Scientist: What surface does this nanobody cover on its target, the YjbR protein from Bacillota? Here are the starting sequences.

Target: MMQTREEVIAYCLKYKDVYEDHPFKRSEMTVIRHRKGRKVFAWIFYREDHLWINVKCSPDARDFFRRAYSAVVPAYHLNKEHWNSIIIFDGTIPAEEIKNMIEESYELTKG

Nanobody: DVQLVESGGGLVQPGGSLRLSCAASESIFRGRTLAWYRQGPGEQRELVAVILSSGITDYADSVKGRFTISRDNAKNMVYLLMSNLRPEDTAVYYCNRLRLDPWGQGTQVTVSS

Here is the predicted structure of the unmutated complex.
């Protein structure tokens, strides 16, 4: 299941050589970073009463995912050319597709 | 660990049709967005078609109305049906997750005028 902050964080922490961080003291934002290089591949936060996940995406996929899912939008507070936001509400995006978008972000940011 | 095998290419006359196939391991296929790319002589790979795990599809403008991407979740297969082929469709065709290494060998499509 990919419906709660805790489920999303737990899934992200299954990836190799990653860790959870809280970069802003006045925010409930959680980030998941690679240990090597400290790049973030998932930004996990609440906005407008929903859970949001920012993930990096390839240019090929960026607009396609936005067209395919109403809950995938240009990223909040990040470079919209390379990042999407996934909005978690009512299960409109299959959990496996959420996991796949996170995995693509992980792969694009490692190294 | 990543295994993608493209097949079904060949020589075809303009206006003809071909069906490309991509066999993927279950770990690549299940729940994933898959795409077809092509690379012509001296060119970079370009995205041709994409299909979500849900079955939603999209296409490059150059192939809309002529190409159809599909998937068979039971067989872990992705297909590209190419119709009304043109000489400019000549390329090596690859299937992949969205631009993730490694790539398969590809399958050559040649449209002879």
């Amino acid at each position: 299941m990919m419906q709660t902050r805790e489920e999303v964080i737990a899934y992200c922490l299954k990836y190799k050589d990653v860790y959870e961080d809280h970069p802003f003291k006045r925010s409930e934002m959680t980030v998941i970073r690679h240990r090597k290089g400290r790049k973030v591949f998932a930004w996990i936060f609440y906005r407008e009463d929903h859970l949001w996940i920012n993930v990096k995406c390839s240019p090929d996929a960026r607009d396609f995912f936005r067209r395919a899912y109403s809950a995938v939008v240009p990223a909040y507070h990040l470079n919209k050319e390379h990042w999407n936001s996934i909005i978690i509400f009512d299960g409109t995006i299959p959990a496996e597709e959420i996991k796949n978008m996170i995995e693509e972000s992980y792969e694009l940011t490692k190294g | 660990d990543v295994q993608l095998v493209e097949s079904g290419g060949g020589l075809v006359q303009p206006g003809g049709s071909l069906r490309l196939s991509c066999a993927a391991s279950e770990s690549i296929f299940r729940g994933r967005t898959l795409a077809w790319y092509r690379q012509g002589p001296g060119e970079q790979r370009e995205l041709v078609a994409v299909i979500l795990s849900s079955g939603i599809t999209d296409y490059a403008d150059s192939v809309k109305g002529r190409f159809t991407i599909s998937r068979d979740n039971a067989k872990n297969m992705v297909y590209l049906l190419m119709s009304n082929l043109r000489p400019e469709d000549t390329a090596v065709y690859y299937c992949n997750r969205l631009r993730l290494d490694p790539w398969g060998q590809g399958t050559q499509v040649t449209v002879s005028s």

Colleague: A mostly helical one. The target's Ala61, Phe64, Phe65 and Ala68, with the loop residue Tyr69, form a hydrophobic patch bordered by Asp60 and Arg67. A second helical stretch is polar and acidic, carrying Glu96, Glu97, Asn100, Glu103 and Glu104. The binder's CDR2 and part of CDR3 cover the patch, CDR1 lies along the polar stretch, and its framework Tyr37 and Leu47 meet the target's Asp60. Numbering is sequential along each chain, with no antibody scheme.

However believable they sound, the structures and binding effects here are computed, not measured.

Scientist: The first step edits the binder with R30K+L98P. How does it fare?

Colleague: It is predicted to bind worse, and has no reliable pose. The binder's Arg30 in CDR1 has no lasting contact to lose, but its Leu98 in CDR3 rests on the target's Ala61 and Phe65. Proline has less reach and constrains the backbone, which may spoil that fit.

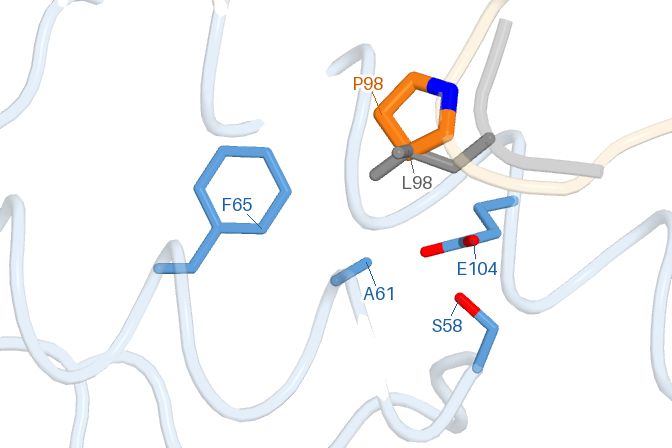
L98P near the target's Ala61 and Phe65, with the old side chain gray, the new one orange and target residues blue. Dashes in these pictures mark polar contacts in a single prediction; the text goes by what most predictions agree on, which may be fewer bonds.

Scientist: What about R32Q+D58E?

Colleague: Predicted binding is worse, with the pose uncertain. The incumbent has salt bridges from its Arg32 in CDR1 to the target's Glu103, and from its Asp58 in CDR2 to the target's Arg67. Glutamine removes one charge and glutamate lengthens the other side chain; either could matter.

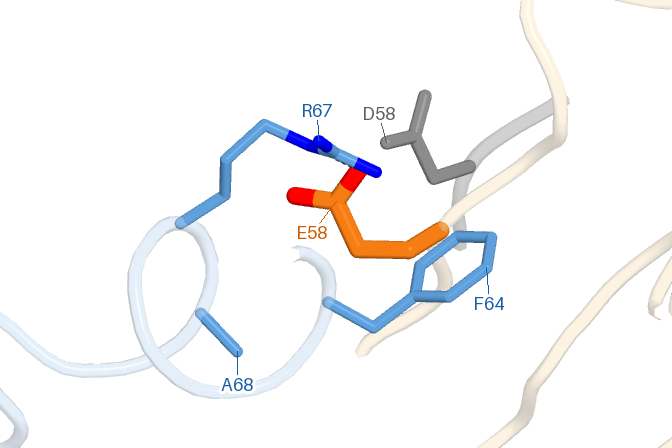
D58E beside the target's Phe64 and Arg67.

Scientist: And G31E+L100F?

Colleague: That is predicted to bind worse too, and cannot be placed dependably. The binder's Gly31 hydrogen-bonds through its backbone to the target's Asn100, while its Leu100 only grazes Glu104 and Glu107. Glutamate may be repelled by this acidic stretch, and phenylalanine offers it no complementary charge.

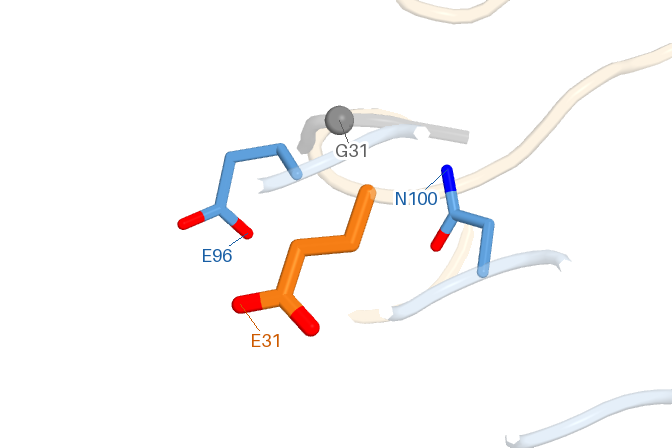
G31E near the target's Glu96 and Asn100.

Scientist: How does T33P+L52A do?

Colleague: It is predicted to bind better and becomes the incumbent. The binder's Thr33 hydrogen bond to the target's Glu97 gives way to Pro33 lying against Phe65. Where Leu52 spans the target's Phe64, Phe65 and Tyr69, Ala52 touches just Phe64.

The binder's Ser53 also loses its bond to Glu97, but its Ser54 now hydrogen-bonds to Tyr69, Ile56 leans on that ring, and Tyr37 nestles against Asp60. The smaller side chain plausibly lets CDR2 settle differently, though the edits share the credit.

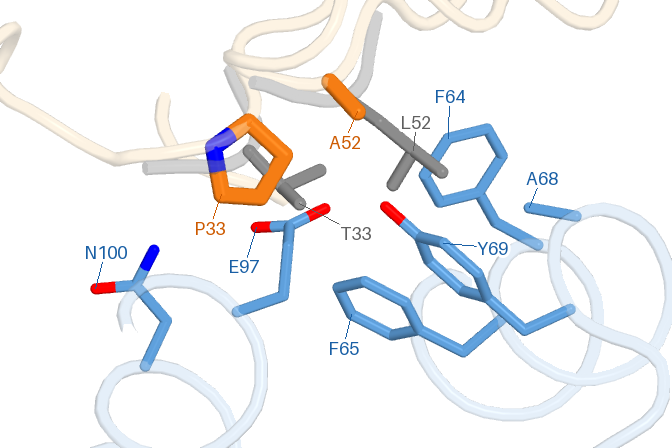
L52A and T33P among the target's Phe64, Phe65, Tyr69 and Glu97.

Scientist: From that incumbent, what does S54Y+L98Y give?

Colleague: A design predicted to bind far worse, with no trustworthy pose. Tyrosines replace the binder's Ser54, bonded to the target's Tyr69, and its Leu98, resting on Ala61. The first may be too large for serine's place, and the second may push a hydroxyl into hydrophobic surroundings.

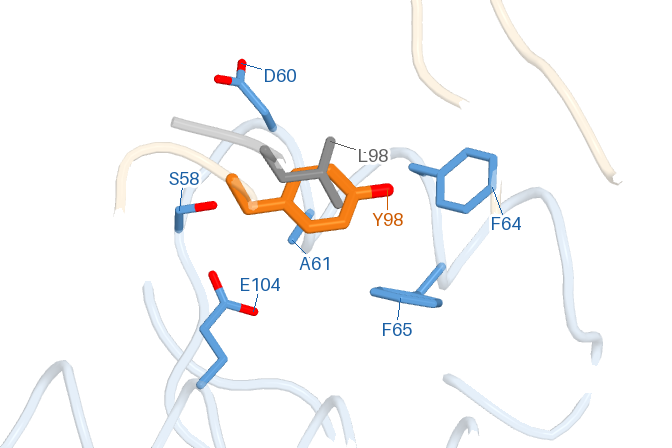
L98Y near the target's Ala61, Phe64 and Phe65.

Scientist: Next is G31T+A52L.

Colleague: The prediction is for worse binding. The binder's Thr31 keeps the backbone bond to the target's Asn100, and Leu52 spreads over Phe64, Phe65, Tyr69 and Glu97. Yet the binder's Ser54 loses Tyr69, and its Ile56 loses both Ala68 and Tyr69. Leucine seems to gain its contacts at its neighbors' expense.

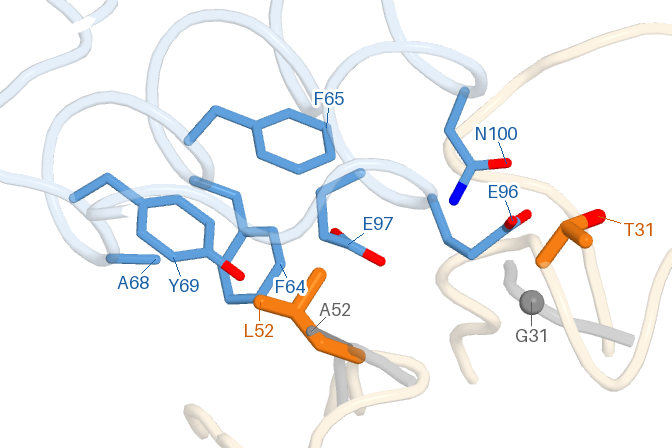
A52L and G31T with the target's Phe64, Phe65, Tyr69 and Asn100.

Scientist: What happens with G31L+D58Q?

Colleague: It is predicted to bind about the same, so the incumbent stays. The binder's Leu31 retains the backbone bond to the target's Asn100 and also touches Glu96. Its Gln58 trades the Arg67 salt bridge for hydrogen bonds to Arg67 and the Phe64 backbone, while lying against both. A neutral side chain may serve here if it reaches those partners, although Leu31 could mask a cost.

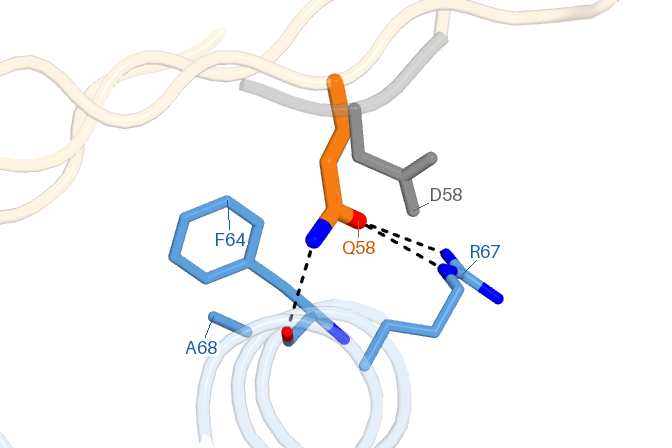
D58Q beside the target's Phe64 and Arg67.

Scientist: And R32D+S54W?

Colleague: Far worse binding is predicted, and the pose is unresolved. Aspartate puts a negative charge where the binder's Arg32 pairs with the target's Glu103, inviting repulsion. Tryptophan replaces the small Ser54 that bonds to the target's Tyr69. Either could be responsible.

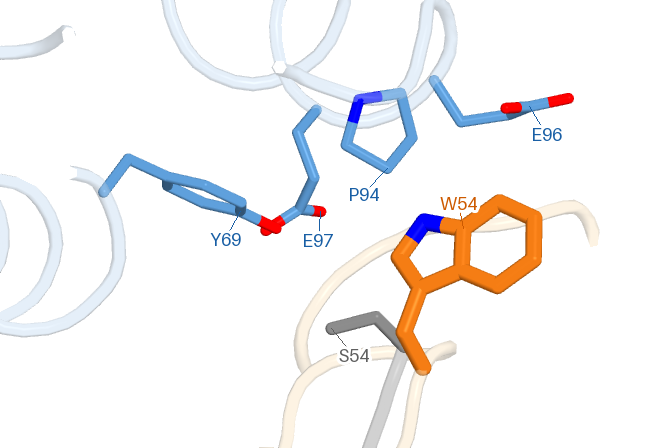
S54W near the target's Tyr69, Pro94 and Glu97.

Scientist: Where does V50G+I56T land?

Colleague: About level in predicted binding, and it is not kept. Both edits trim CDR2. The binder's Gly50 hardly reaches the target's Phe64, which Val50 covers, and Thr56 keeps Ala68 but gives up isoleucine's contacts with Phe64 and Tyr69. New contacts may compensate: the binder's Pro33 meets Phe64, its Arg32 bonds to Asn100, and its Ser53 bonds to Glu97.

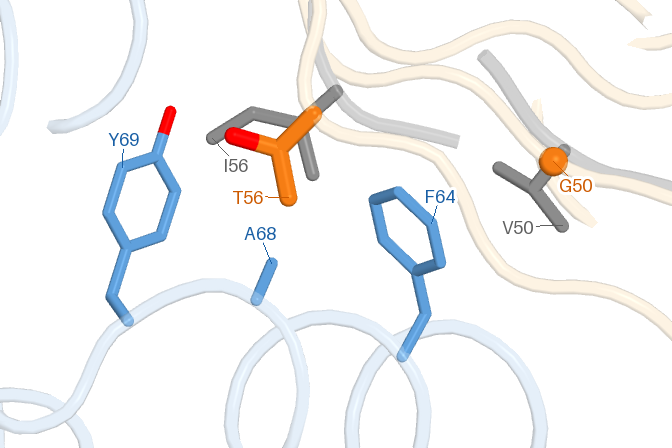
I56T and V50G facing the target's Phe64, Ala68 and Tyr69.

Scientist: How about R32K+L100R?

Colleague: This pair is predicted to bind better, giving a new incumbent. The binder's Lys32 keeps the salt bridge to the target's Glu103 and lies along Asn100. Its Arg100 reaches Glu104, where leucine has no stable contact, and its Arg97 gains a bridge to Glu103. Extra positive charge probably suits this acidic helix, even though the binder's Lys64 comes near the target's like-charged Arg67.

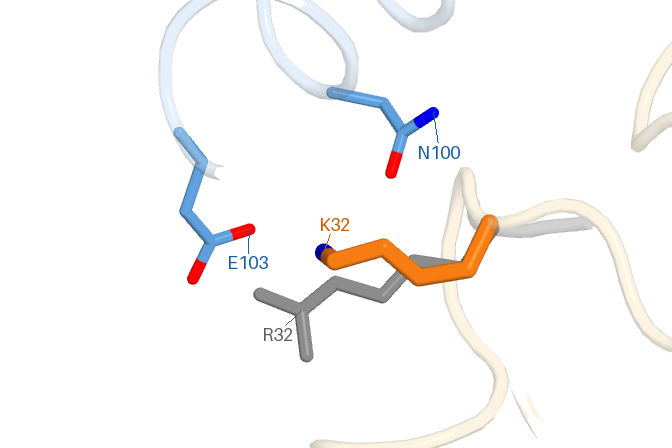
R32K beside the target's Asn100 and Glu103.

Scientist: Then V50T+L98F?

Colleague: Predicted binding is better, and both edits are carried forward. The binder's Thr50 touches the target's Phe64 as valine does. Leu98 reaches only Ala61, but Phe98 lies against Asp60, Ala61, Phe64 and Phe65. An aromatic ring filling the patch is the likelier cause, though it is not isolated.

Elsewhere, the binder's Arg100 forms a bridge to Glu103 as Lys32 loses its own. Its Pro33 leaves Phe65, its Gly31 regains Asn100, and its Lys64 no longer sits close to Arg67.

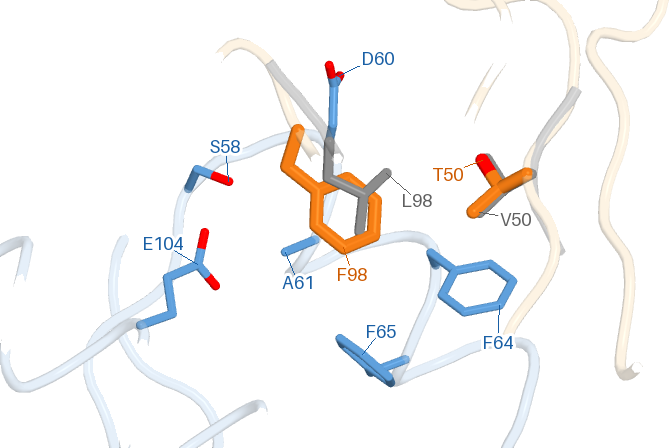
L98F and V50T at the target's Asp60, Ala61, Phe64 and Phe65.

Scientist: What does D58N+F98G do?

Colleague: It is predicted to bind far worse, with no convincing pose. Glycine removes the binder's Phe98 ring from the patch altogether. Asparagine removes the charge that pairs its Asp58 with the target's Arg67, and may be too short to bond as glutamine does.

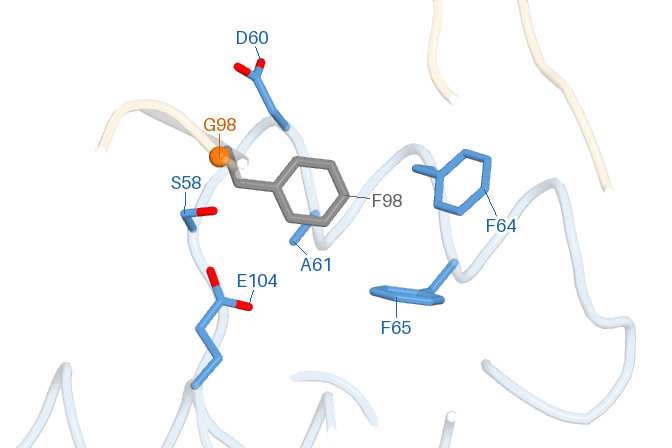
F98G, laid onto the earlier design's pose, near the target's Ala61, Phe64 and Phe65.

Scientist: And R99Y+R100N, both in CDR3?

Colleague: That variant is also predicted to bind far worse. The binder's Arg99 bridges to the target's Asp60 and its Arg100 to Glu103, whereas Tyr99 lies against Glu107 and Asn100 on the binder finds no lasting partner. Its Lys32 regains Glu103, but that apparently cannot make up for losing the CDR3 charges.

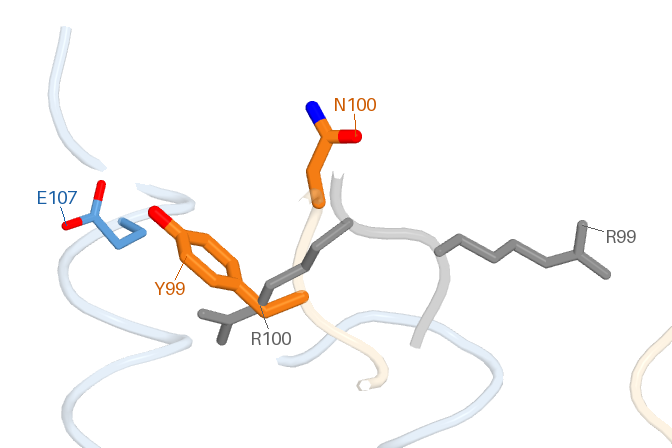
R99Y and R100N with the target's Glu107, the old binder laid onto the new pose.

Scientist: What is the outcome of I56L+D58G?

Colleague: Worse binding, as predicted. The binder's Leu56 keeps isoleucine's contacts with the target's Ala68 and Tyr69. Its Gly58, however, loses Arg67 and only brushes Phe64, and its Phe98 slips off Phe64 too. The missing side chain at 58 looks the likelier cause.

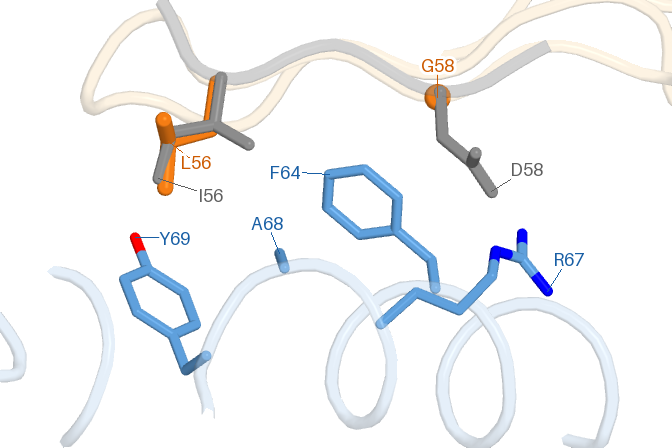
I56L and D58G facing the target's Phe64, Arg67, Ala68 and Tyr69.

Scientist: How does D58E+R97K compare?

Colleague: It is predicted to bind worse. The binder's Glu58 keeps the target's Phe64 and Arg67, salt bridge included, and its Lys97 keeps Glu103 while adding a hydrogen bond to Asn100. Its Gly31 loses the backbone bond to Asn100, but Lys32 and Pro33 gain contacts. These changes do not clearly explain the result.

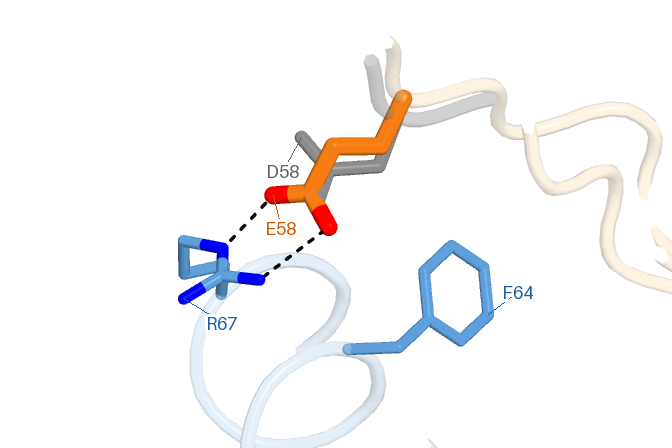
D58E against the target's Phe64 and Arg67.

Scientist: And T50I+S54L?

Colleague: Binding is expected to be worse. The binder's Ile50 still touches the target's Phe64, while Leu54 swaps serine's hydrogen bond to Tyr69 for contact with Pro94. The binder's Ile56 shifts from Ala68 toward Phe64, its Phe98 loses Phe64, and its Asp58 fits less closely against Arg67. The added bulk may unsettle the shared fit around Phe64.

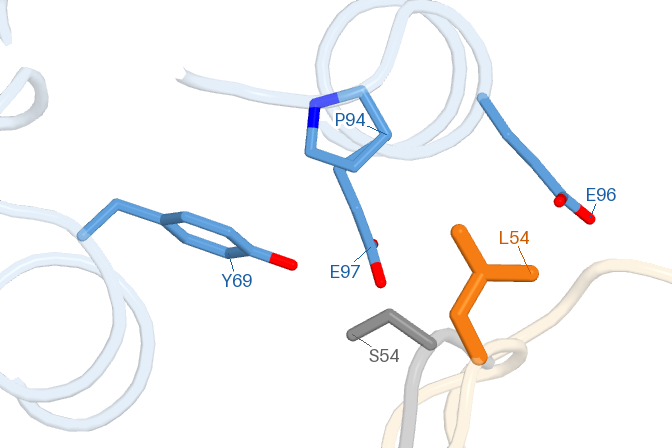
S54L near the target's Tyr69 and Pro94.

Scientist: What about T50I+F98Y?

Colleague: The pair is predicted to bind far worse. The binder's Ile50 again touches the target's Phe64. Its Tyr98 keeps Ala61 and meets Glu104, but loses Asp60, Phe64 and Phe65, and its Arg100 switches from Glu103 to Glu104. Since T50I with S54L costs less, the hydroxyl is a reasonable suspect: burying one without a partner is unfavorable and could displace the ring.

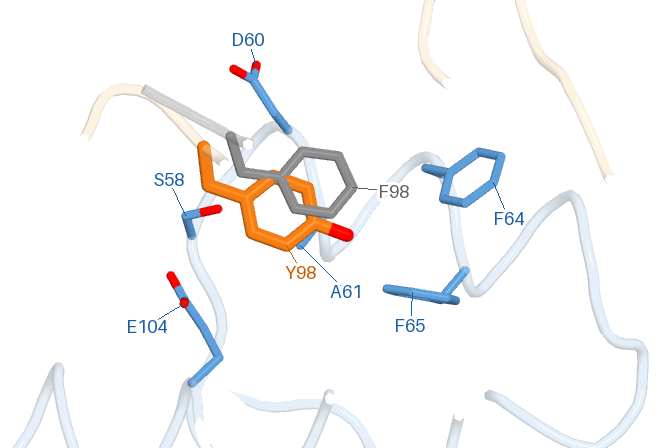
F98Y among the target's Ala61, Phe64, Phe65 and Glu104.

Scientist: And A52L+F98L?

Colleague: Predicted binding is far worse. The binder's Leu52 again spreads over the target's Phe64, Phe65, Tyr69 and Glu97, and again its Ser54 and Ile56 lose Tyr69. Leu98 reaches only Ala61, and Lys32 takes over the Glu103 bridge from the binder's Arg97. The pair seems to undo both the CDR2 fit and the aromatic filling.

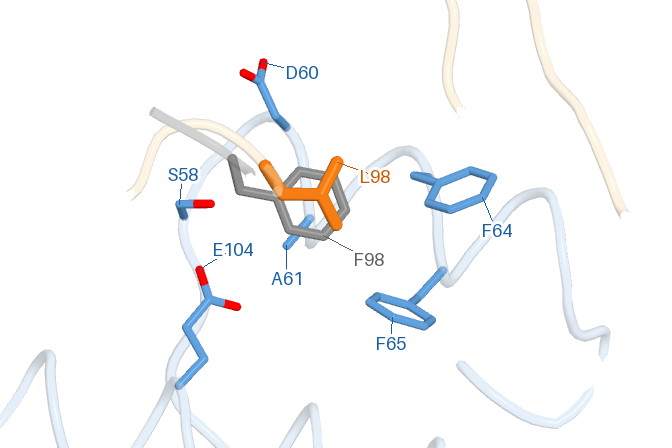
F98L near the target's Ala61, Phe64 and Phe65.

Scientist: Which design comes out best overall?

Colleague: The one carrying R32K+T33P+V50T+L52A+L98F+L100R. It is predicted to bind far better than the start, and its interface is modelled with confidence.

Its sequence is: DVQLVESGGGLVQPGGSLRLSCAASESIFRGKPLAWYRQGPGEQRELVATIASSGITDYADSVKGRFTISRDNAKNMVYLLMSNLRPEDTAVYYCNRFRRDPWGQGTQVTVSS

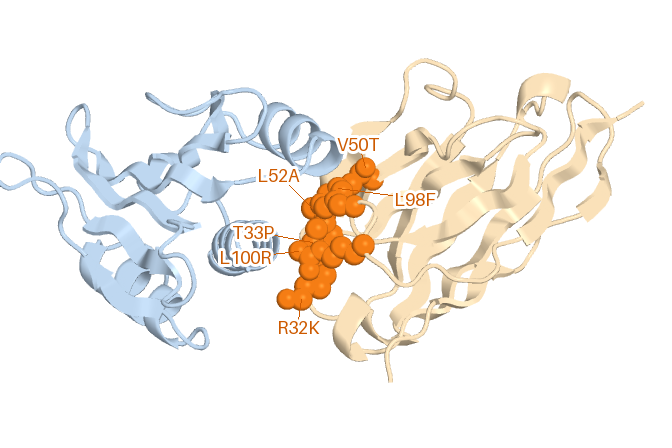
The whole final complex, with the target pale blue, the binder pale orange and side chains that differ from the start as orange spheres.

Scientist: So what does this target want from a binder?

Colleague: With the caution that every edit comes paired, the predictions favor phenylalanine at binder position 98, filling the patch around the target's Ala61, Phe64 and Phe65. In CDR2 they favor compact Thr50 and Ala52 on Phe64, Ser54 bonding to Tyr69, and Ile56 over Ala68 and Tyr69. Position 58 should engage the target's Arg67, with aspartate or perhaps glutamine.

The acidic borders suit arginines: the binder's 97 and 100 for Glu103, and its 99 for Asp60, which framework Tyr37 and Leu47 also contact. The binder's Gly31 backbone and Pro33 meet the target's Asn100.

The predictions argue against bulky side chains at binder positions 52 and 54, and against shrinking Phe98 or giving it a hydroxyl. They also disfavor acidic CDR1 residues facing the glutamates, and stripping the positive charge from CDR3.